# Substitutions in a nanobody directed at a halobacterial RidA family protein

The starting design was a nanobody (VHH) that had no well-defined position on its target, a RidA family protein from Halobacteria. The structures and binding effects described here, however plausible, were computed and not measured.

Target sequence: MRQIETSEVAPSSAPLSQAIVEGDLVFASGQIPREPDGTIITGDIKEQTAQVMENLSSILEESGSSLDNVIKSTVFLTDTEHFDGFNDMYAKYMNEPYPARSAFIVASLARTEIDVEVEVIAKIDE

Starting nanobody: QVQLVESGGGLVQAGGSLRLSCAASGYTSARLMIGWFRQAPGKEREGVAAMTRSGHLILYADSVKGRFTISRDKGKNTVYLQMDSLKPEDTATYYCAAIDVADDTGKYAQWGQGTQVTVSS

In silico complex, binder last:
């Protein structure tokens, strides 16, 4: 089991790793729309999603993987109205074949000012 | 505030190469696209190439695909445009720009001062 950490994503004081590598799989912690300096993006859903996907990309690259190697995405949104904007921005970052995906509407995320969180599982493909 | 400084322009013969540099400072958002636009005299400014900080999203205009390559130094806020197989029609002022990837209109784009590229036949 190998812990992944990159300065391209804001550090957390919570008991979590940015990702864990086990075998050829990467388990990335759920990312929220937080810039590397800790600033929270509270703009529209497209702005928030872009930051989340950039965070995931940075973590996966540090792990020896990439967004192209994601096999499962889990998506948390705070309102059904965000789904179209989320999908539009998410699709800019992902390529076919798309990963398997679950998407949920939740009452709240850990920060009430944000509307999206995404976690992924990816492969390392040499 | 993003500050953008272009360099690397000049005069080159057709078929030659140039490498443009854009040093970006003051803003390091991961979702910021840094890209290159160009404007020939009497023409509208057109997009050439752009990339996000991660490098995962890279865009090229059709007219430059296969000839131009955008890249960046890891850990630095410098973006490069390698221009190969240059043609006289590539002659223009080249501008570095910073655009939020979510900004569909480009309304809030921030611009450098431009660097001249002249391709002689």

Residues are numbered sequentially along each chain, without an antibody numbering scheme. Each round made substitutions in the best nanobody so far, called the reference, and was judged against it.

## Round 1: T52K and S54H

Two small hydroxyl residues in CDR2, neither with an identifiable partner, became lysine and histidine. There was reason to expect weaker binding, and the pair was discarded. The variant also lacked a reliable placement, so contacts could not explain the decline.

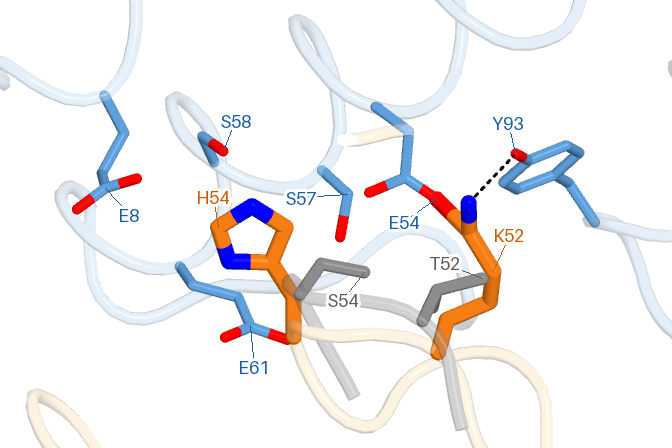
S54H and T52K with target E8, E54 and S57, showing old side chains in gray, new ones in orange and target residues in blue. Each close-up shows one of several predicted models, with close polar atoms joined by dashes; the text goes by what most predictions agree on, which may be fewer bonds.

## Round 2: Y27R and H56K

Basic residues replaced Y27 in CDR1 and H56 in CDR2, whose contacts were likewise undefined. The computed outcome was negative for binding, and the reference stood. The added positive charge did not settle the nanobody on any site.

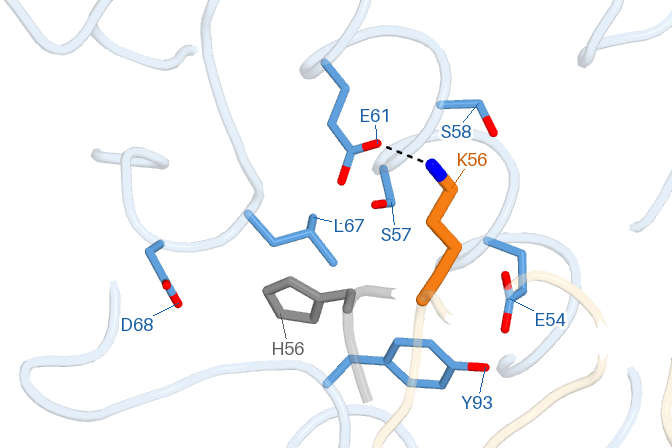
H56K with target E54, S57, L67 and Y93.

## Round 3: H56F and L57Q

In CDR2, still without assignable contacts, position 56 became more hydrophobic and position 57 more polar. This binder was a weaker predicted hit than the reference and was dropped. Its position remained uncertain, leaving the cause unknown.

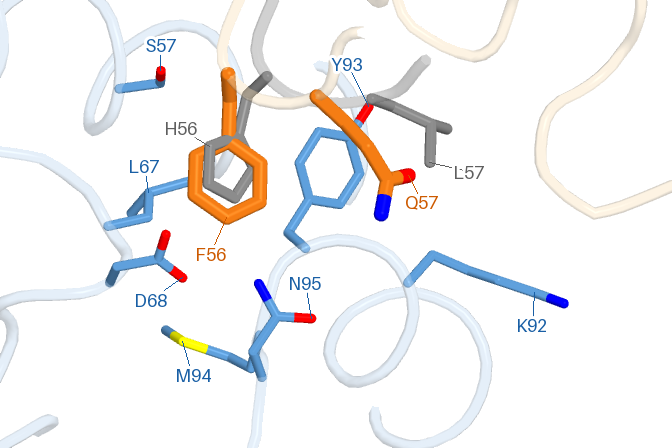
H56F and L57Q with target L67, K92 and Y93.

## Round 4: R31H and A102G

Histidine replaced R31 in CDR1, and A102 in CDR3 lost its methyl group; neither had an established partner. The prediction placed the variant about level with the reference, which was retained. Since neither design docked convincingly, the tie said little about these positions.

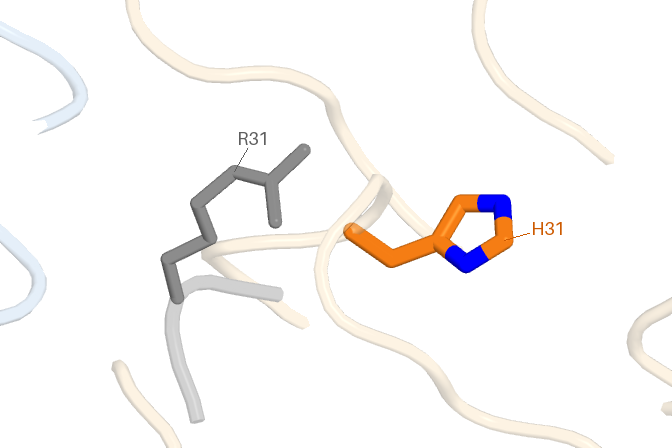
R31H with the old binder laid onto the new pose, and no target residue near enough to draw.

## Round 5: I99R, D100S and V101I

Three consecutive CDR3 residues with no defined contacts changed together. Against the target, the variant was predicted to perform better, and it became the reference.

The nanobody now adopted a credible position on a largely helical, glutamate-rich surface. Its S100 hydrogen-bonded to target E47 and I101 rested against target Y93, while R99 found no lasting partner. Removing an aspartate near E47 plausibly relieved repulsion, and isoleucine offered more nonpolar surface than valine, but the individual contributions were not separated.

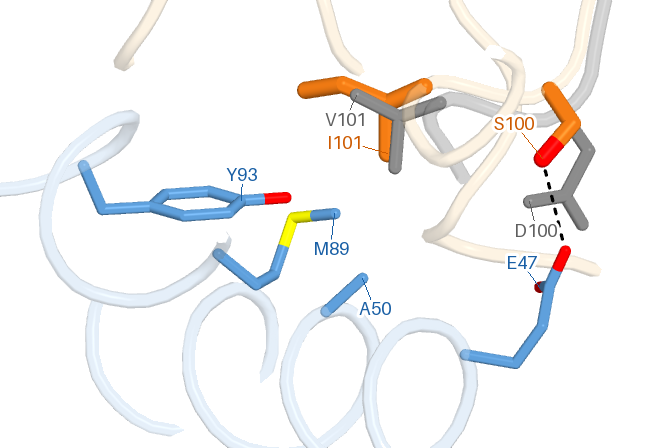
V101I and D100S with target E47, A50, M89 and Y93.

## Round 6: R31H, R53H and I101W

These substitutions spanned all three CDRs. In the reference, R31 formed salt bridges with target E35 and E47, lay against I41, E47, A50 and Q51, and hydrogen-bonded to Q51. Binder R53 paired with target E8, and I101 touched target Y93.

The substitutions greatly weakened predicted binding and were rejected. The defined placement vanished. Histidine, shorter than arginine and mostly neutral, probably could not sustain the salt bridges, and tryptophan may have been too bulky beside Y93.

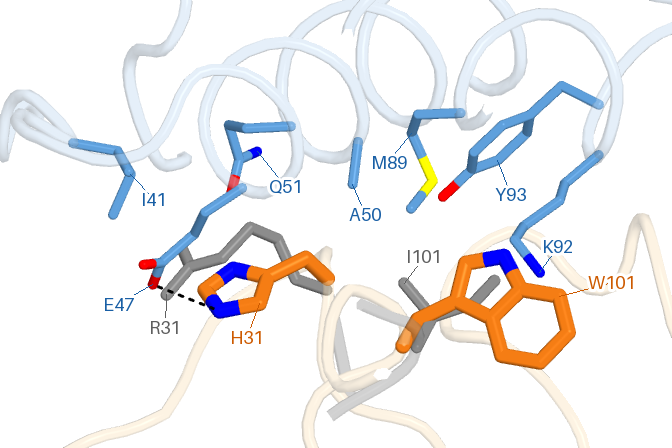
R31H and I101W with target I41, E47, Q51, M89 and Y93.

## Round 7: S29Y, A30S and R53F

In CDR1, S29 had grazed target E35 and Q51 and A30 had leaned on E54, while R53 in CDR2 bridged to E8. There was reason to expect binding neither stronger nor weaker, so the reference stayed.

Y29 made no persistent contact, but S30 met target P36 and hydrogen-bonded to Q51. Binder F53 lay against target E8 and P36, and I101 additionally reached M89. These gains may have roughly offset the lost salt bridge.

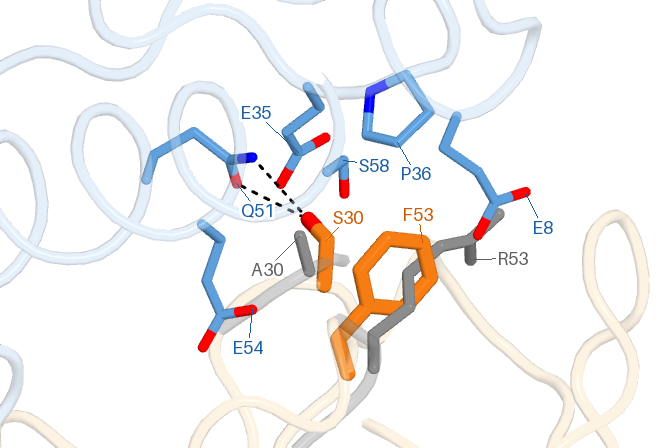
R53F and A30S with target E8, P36, Q51 and E54.

## Round 8: T28Y and S54K

T28 in CDR1 had no regular partner, whereas S54 in CDR2 hydrogen-bonded to target E54 and S57 and sat against the latter. The computed outcome was essentially flat, and neither substitution was kept.

Y28 remained unengaged. K54 formed a salt bridge with target E8 and a hydrogen bond with S58, while binder R53 lost its own bridge to E8. Binder H56 exchanged target L67 and Y93 for E54, and I101 and D104 gained contact with target K92 and K46, respectively. The interface seemed to have traded partners without net benefit.

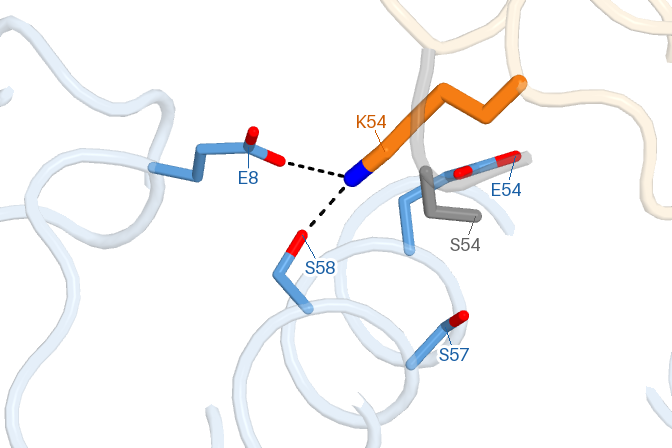
S54K with target E8, E54, S57 and S58.

## Round 9: R53M and H56S

Within CDR2, R53 had paired with target E8, and H56 had touched target L67 and Y93, hydrogen-bonding to the Y93 backbone. The resulting binder was a stronger predicted hit and became the reference.

M53 had no stable contact, while S56 hydrogen-bonded to target E54 and D104 settled against target K46. Binder S54 lost its contacts with S57 and its backbone hydrogen bond to E54. A small hydroxyl residue at 56 may have suited the helix surface better, although the contacts alone did not explain a gain amid so many losses.

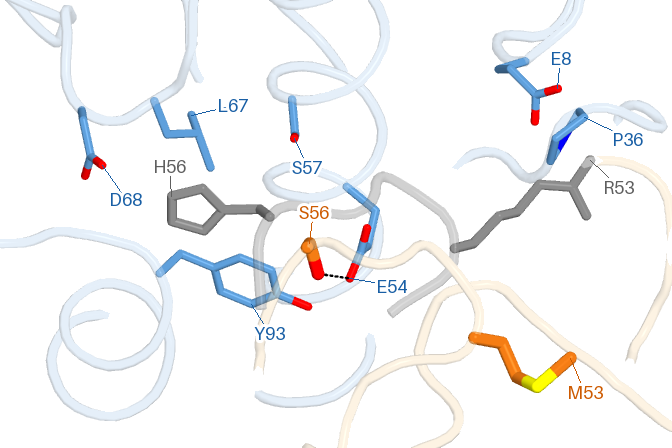
H56S and R53M with target E8, E54, L67 and Y93.

## Round 10: S29Y and A30Q

In CDR1, S29 had only brushed target E35, and A30 had rested on E54. The prediction placed the variant above the reference, and both substitutions were carried forward.

Y29 remained marginal, but Q30 hydrogen-bonded to target Q51 and to the side chain and backbone of E8, while lying against P36 and E54. Binder R31 also gained contact with E54, and S56 with Y93. Glutamine's reach and its ability to donate and accept hydrogen bonds offered the likeliest explanation, though A30Q was never tested alone.

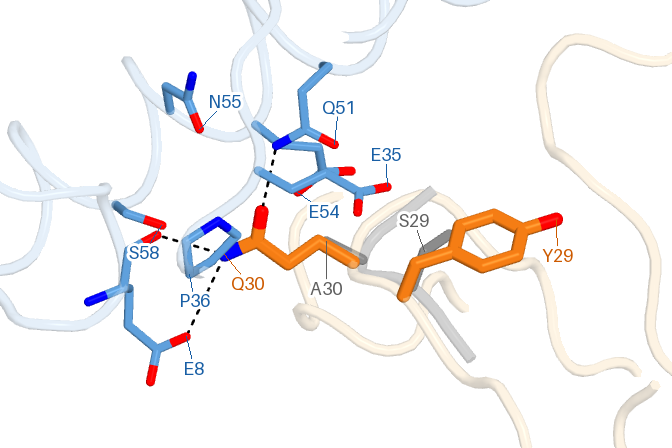
A30Q and S29Y with target E8, E35, P36, Q51 and E54.

## Round 11: T52R and S100H

Larger residues replaced T52 in CDR2, which skimmed target E54, and S100 in CDR3, which hydrogen-bonded to E47. The variant was predicted to perform far worse than the reference and was set aside. It could no longer be placed reliably. Crowding against the target helix was a possible cause at either position.

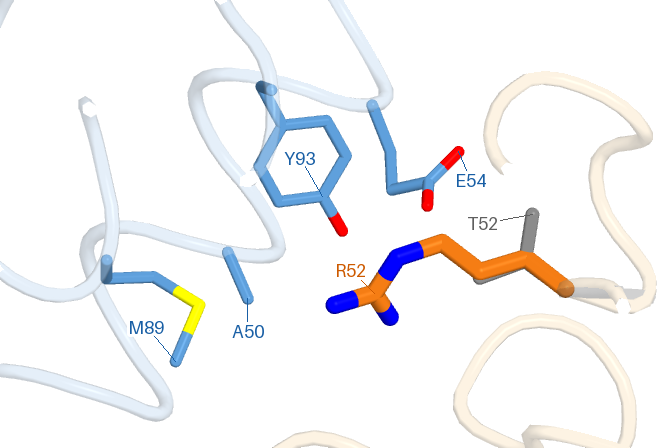
T52R, with the variant laid onto the earlier design's pose, beside target A50, E54, M89 and Y93.

## Round 12: Y27W and S100N

Both replaced residues carried hydroxyl groups: Y27 in CDR1 hydrogen-bonded to target E35, and S100 in CDR3 to E47. The pair sharply weakened modelled binding and was not retained.

N100 still bonded to E47, but W27 had no consistent partner. Binder R31 also lost contact with target E54, and I101 with M89. The missing tyrosine hydroxyl may have loosened CDR1, or the larger asparagine may have shifted CDR3.

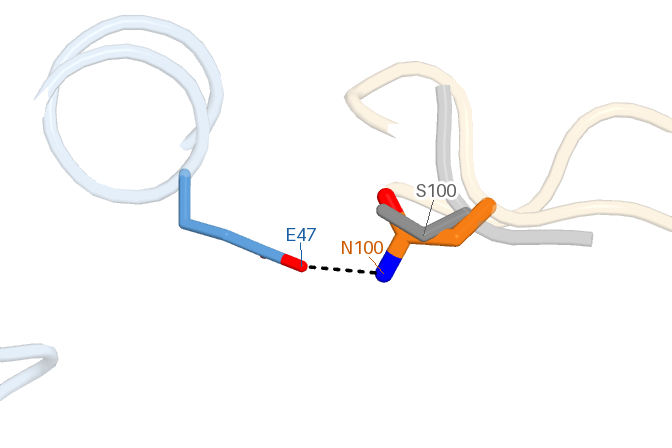
S100N with target E47.

## Round 13: R31P and S56A

R31 in CDR1 had bridged target E35 and E47, hydrogen-bonded to Q51 and lain along I41, A50, Q51 and E54. S56 in CDR2 had bonded to E54 and touched Y93. There was reason to expect much weaker binding, and the reference was kept.

No dependable arrangement emerged. Proline removed arginine's charge and reach while constraining the backbone, and alanine removed a hydroxyl, so both loops probably lost polar anchors.

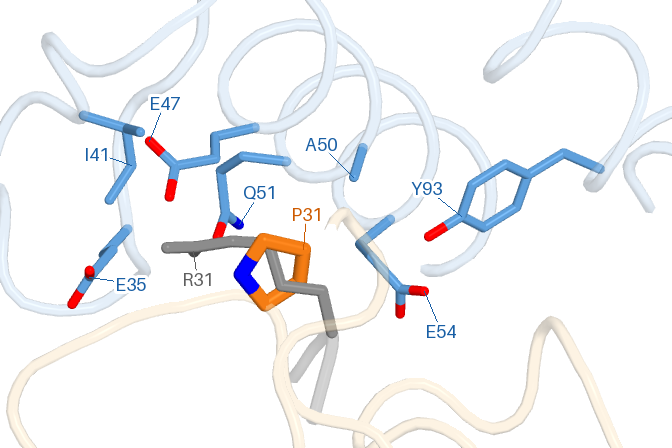
R31P with target E35, I41, E47, Q51 and E54.

## Round 14: S56G and S100R

S56 in CDR2 had hydrogen-bonded to target E54 and contacted Y93, while S100 in CDR3 had bonded to E47. The computed outcome was strongly negative for binding, and the pair was discarded.

R100 formed a salt bridge with target E47, binder R72 formed one with E8, and S54 pressed against E54. However, G56 only grazed target S57, Y27 lost its bond to E35, and R31 withdrew from E54. The new charge pairs apparently could not compensate for a missing hydroxyl, a more flexible CDR2 or a disturbed CDR1.

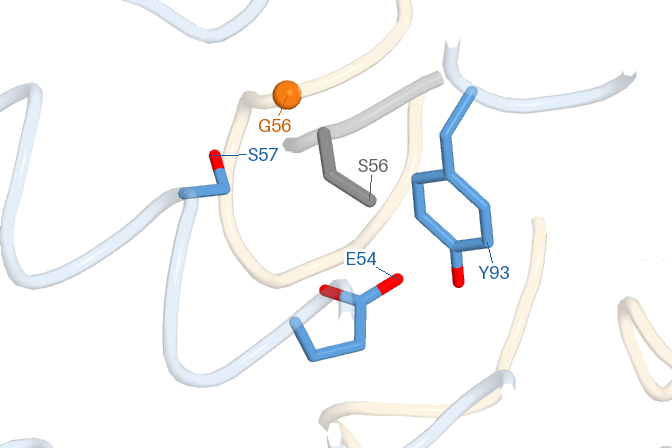
S56G with target E54, S57 and Y93.

## Round 15: Y27I and Q30E

In CDR1, Y27 had hydrogen-bonded to target E35, while Q30 had bonded to E8 and Q51 and touched P36 and E54. This binder was a far weaker predicted hit than the reference and was rejected.

Its position became uncertain. Glutamate resembles glutamine in shape, but would replace a hydrogen-bond donor with a negative charge beside target E8 and E54. That probable repulsion came together with isoleucine's inability to bond to E35 through its side chain.

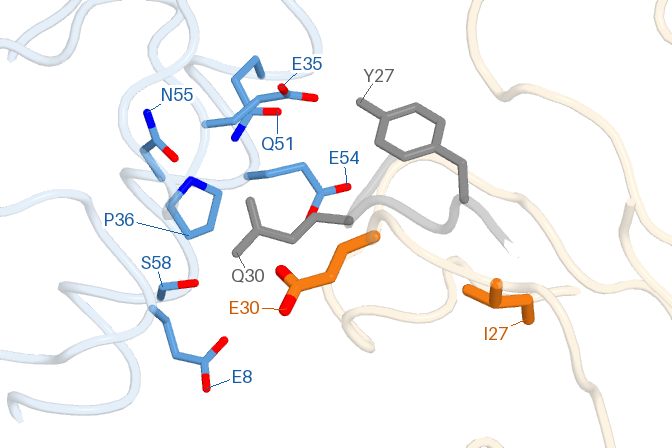
Q30E and Y27I with target E8, E35, Q51 and E54.

## Round 16: Q30H and I101M

Q30 in CDR1 had engaged target E8, P36, Q51 and E54, and I101 in CDR3 had nestled against M89 and Y93. The prediction placed the variant far below the reference, which stood.

Of those partners, H30 kept only P36 and M101 only Y93. Binder R72 gained a salt bridge to target E8, but Y27 lost E35 and R31 lost E54. The rigid imidazole probably could not reproduce glutamine's hydrogen bonds, and flexible methionine may have fitted less snugly than branched isoleucine.

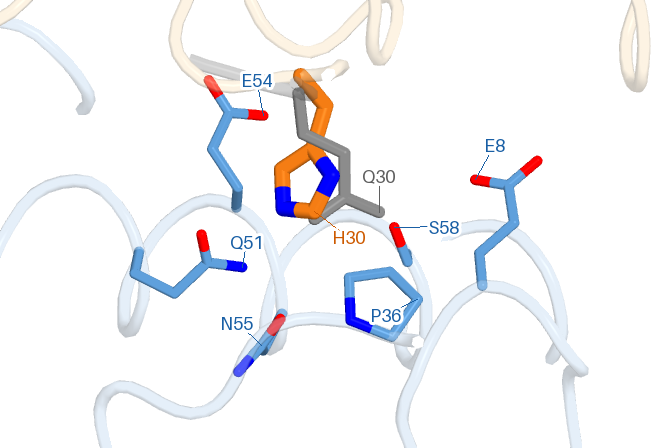
Q30H with target E8, P36, Q51 and E54.

## Round 17: M53F and Y108K

Neither M53 in CDR2 nor Y108 in CDR3 had maintained contact with the target. The variant was predicted to perform better and became the reference.

F53 and K108 were equally unengaged. Elsewhere, binder I101 gained contact with target K92, and S56 lost contact with Y93. These shifts did not clearly explain the improvement, which may have arisen indirectly through loop shape or overall charge.

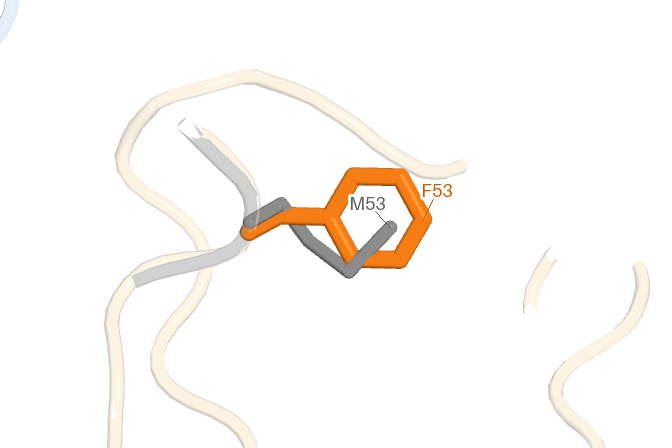
M53F, with no target residue near enough to draw.

## Round 18: R31Y and A102R

R31 in CDR1 still bridged target E35 and E47 and contacted I41, A50, Q51 and E54, while A102 in CDR3 sat against K46 and E47. The substitutions severely weakened predicted binding and were dropped.

The nanobody lost its defined placement. Tyrosine could not form the salt bridges, and arginine at 102 may have brought excess bulk and a like charge close to target K46.

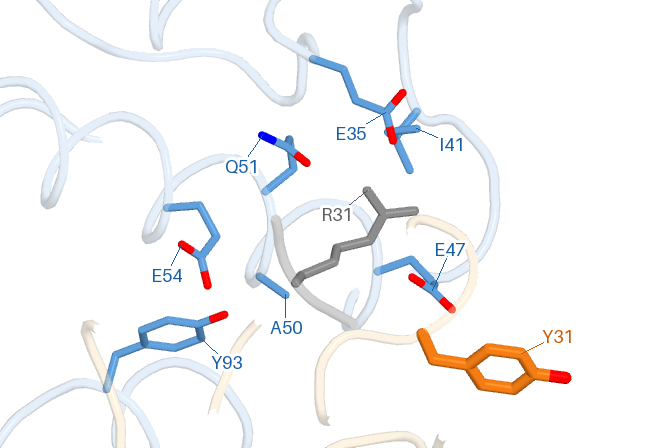
R31Y, with the variant laid onto the earlier design's pose, beside target E35, I41, E47 and Q51.

## The final design and the target's preferences

The best design came from round 17 and carried S29Y, A30Q, R53F, H56S, I99R, D100S, V101I and Y108K. It was predicted to bind far better than the starting nanobody, through a confidently modelled interface.

Final nanobody: QVQLVESGGGLVQAGGSLRLSCAASGYTYQRLMIGWFRQAPGKEREGVAAMTFSGSLILYADSVKGRFTISRDKGKNTVYLQMDSLKPEDTATYYCAARSIADDTGKKAQWGQGTQVTVSS

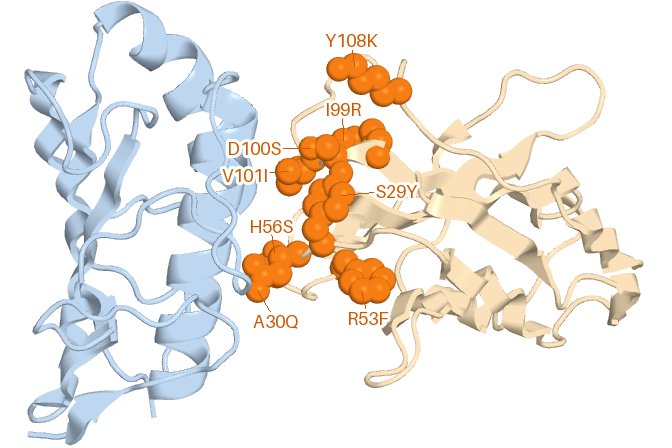
The whole final complex, with the target pale blue, the binder pale orange and side chains that differ from the start as orange spheres.

The predictions favored hydrogen-bond donors of the appropriate length facing the target's glutamates. In CDR1, this meant tyrosine at 27 for target E35, glutamine at 30 for E8 and Q51, and arginine at 31 spanning E35 and E47. Small hydroxyl residues suited the helical surface, with serines at binder positions 54 and 56 meeting E54 and serine at 100 meeting E47.

Beside this polar region, the models favored aliphatic side chains: binder L57 against target K92 and Y93, I101 against M89, K92 and Y93, and the small A102 against K46 and E47. Binder D104 formed salt bridges with target K46 and K92, although it lay near the like-charged D88.

Because substitutions were always tested in groups, the liabilities remain inferences. The predictions argued against replacing binder R31 or Y27, placing an acid at 30 or 100, removing the hydroxyl at 56, and adding bulk at 52 or 100–102. Despite the site's acidity, an extra salt bridge was no guarantee of stronger predicted binding, and the favored designs were those that kept the CDR1 network intact.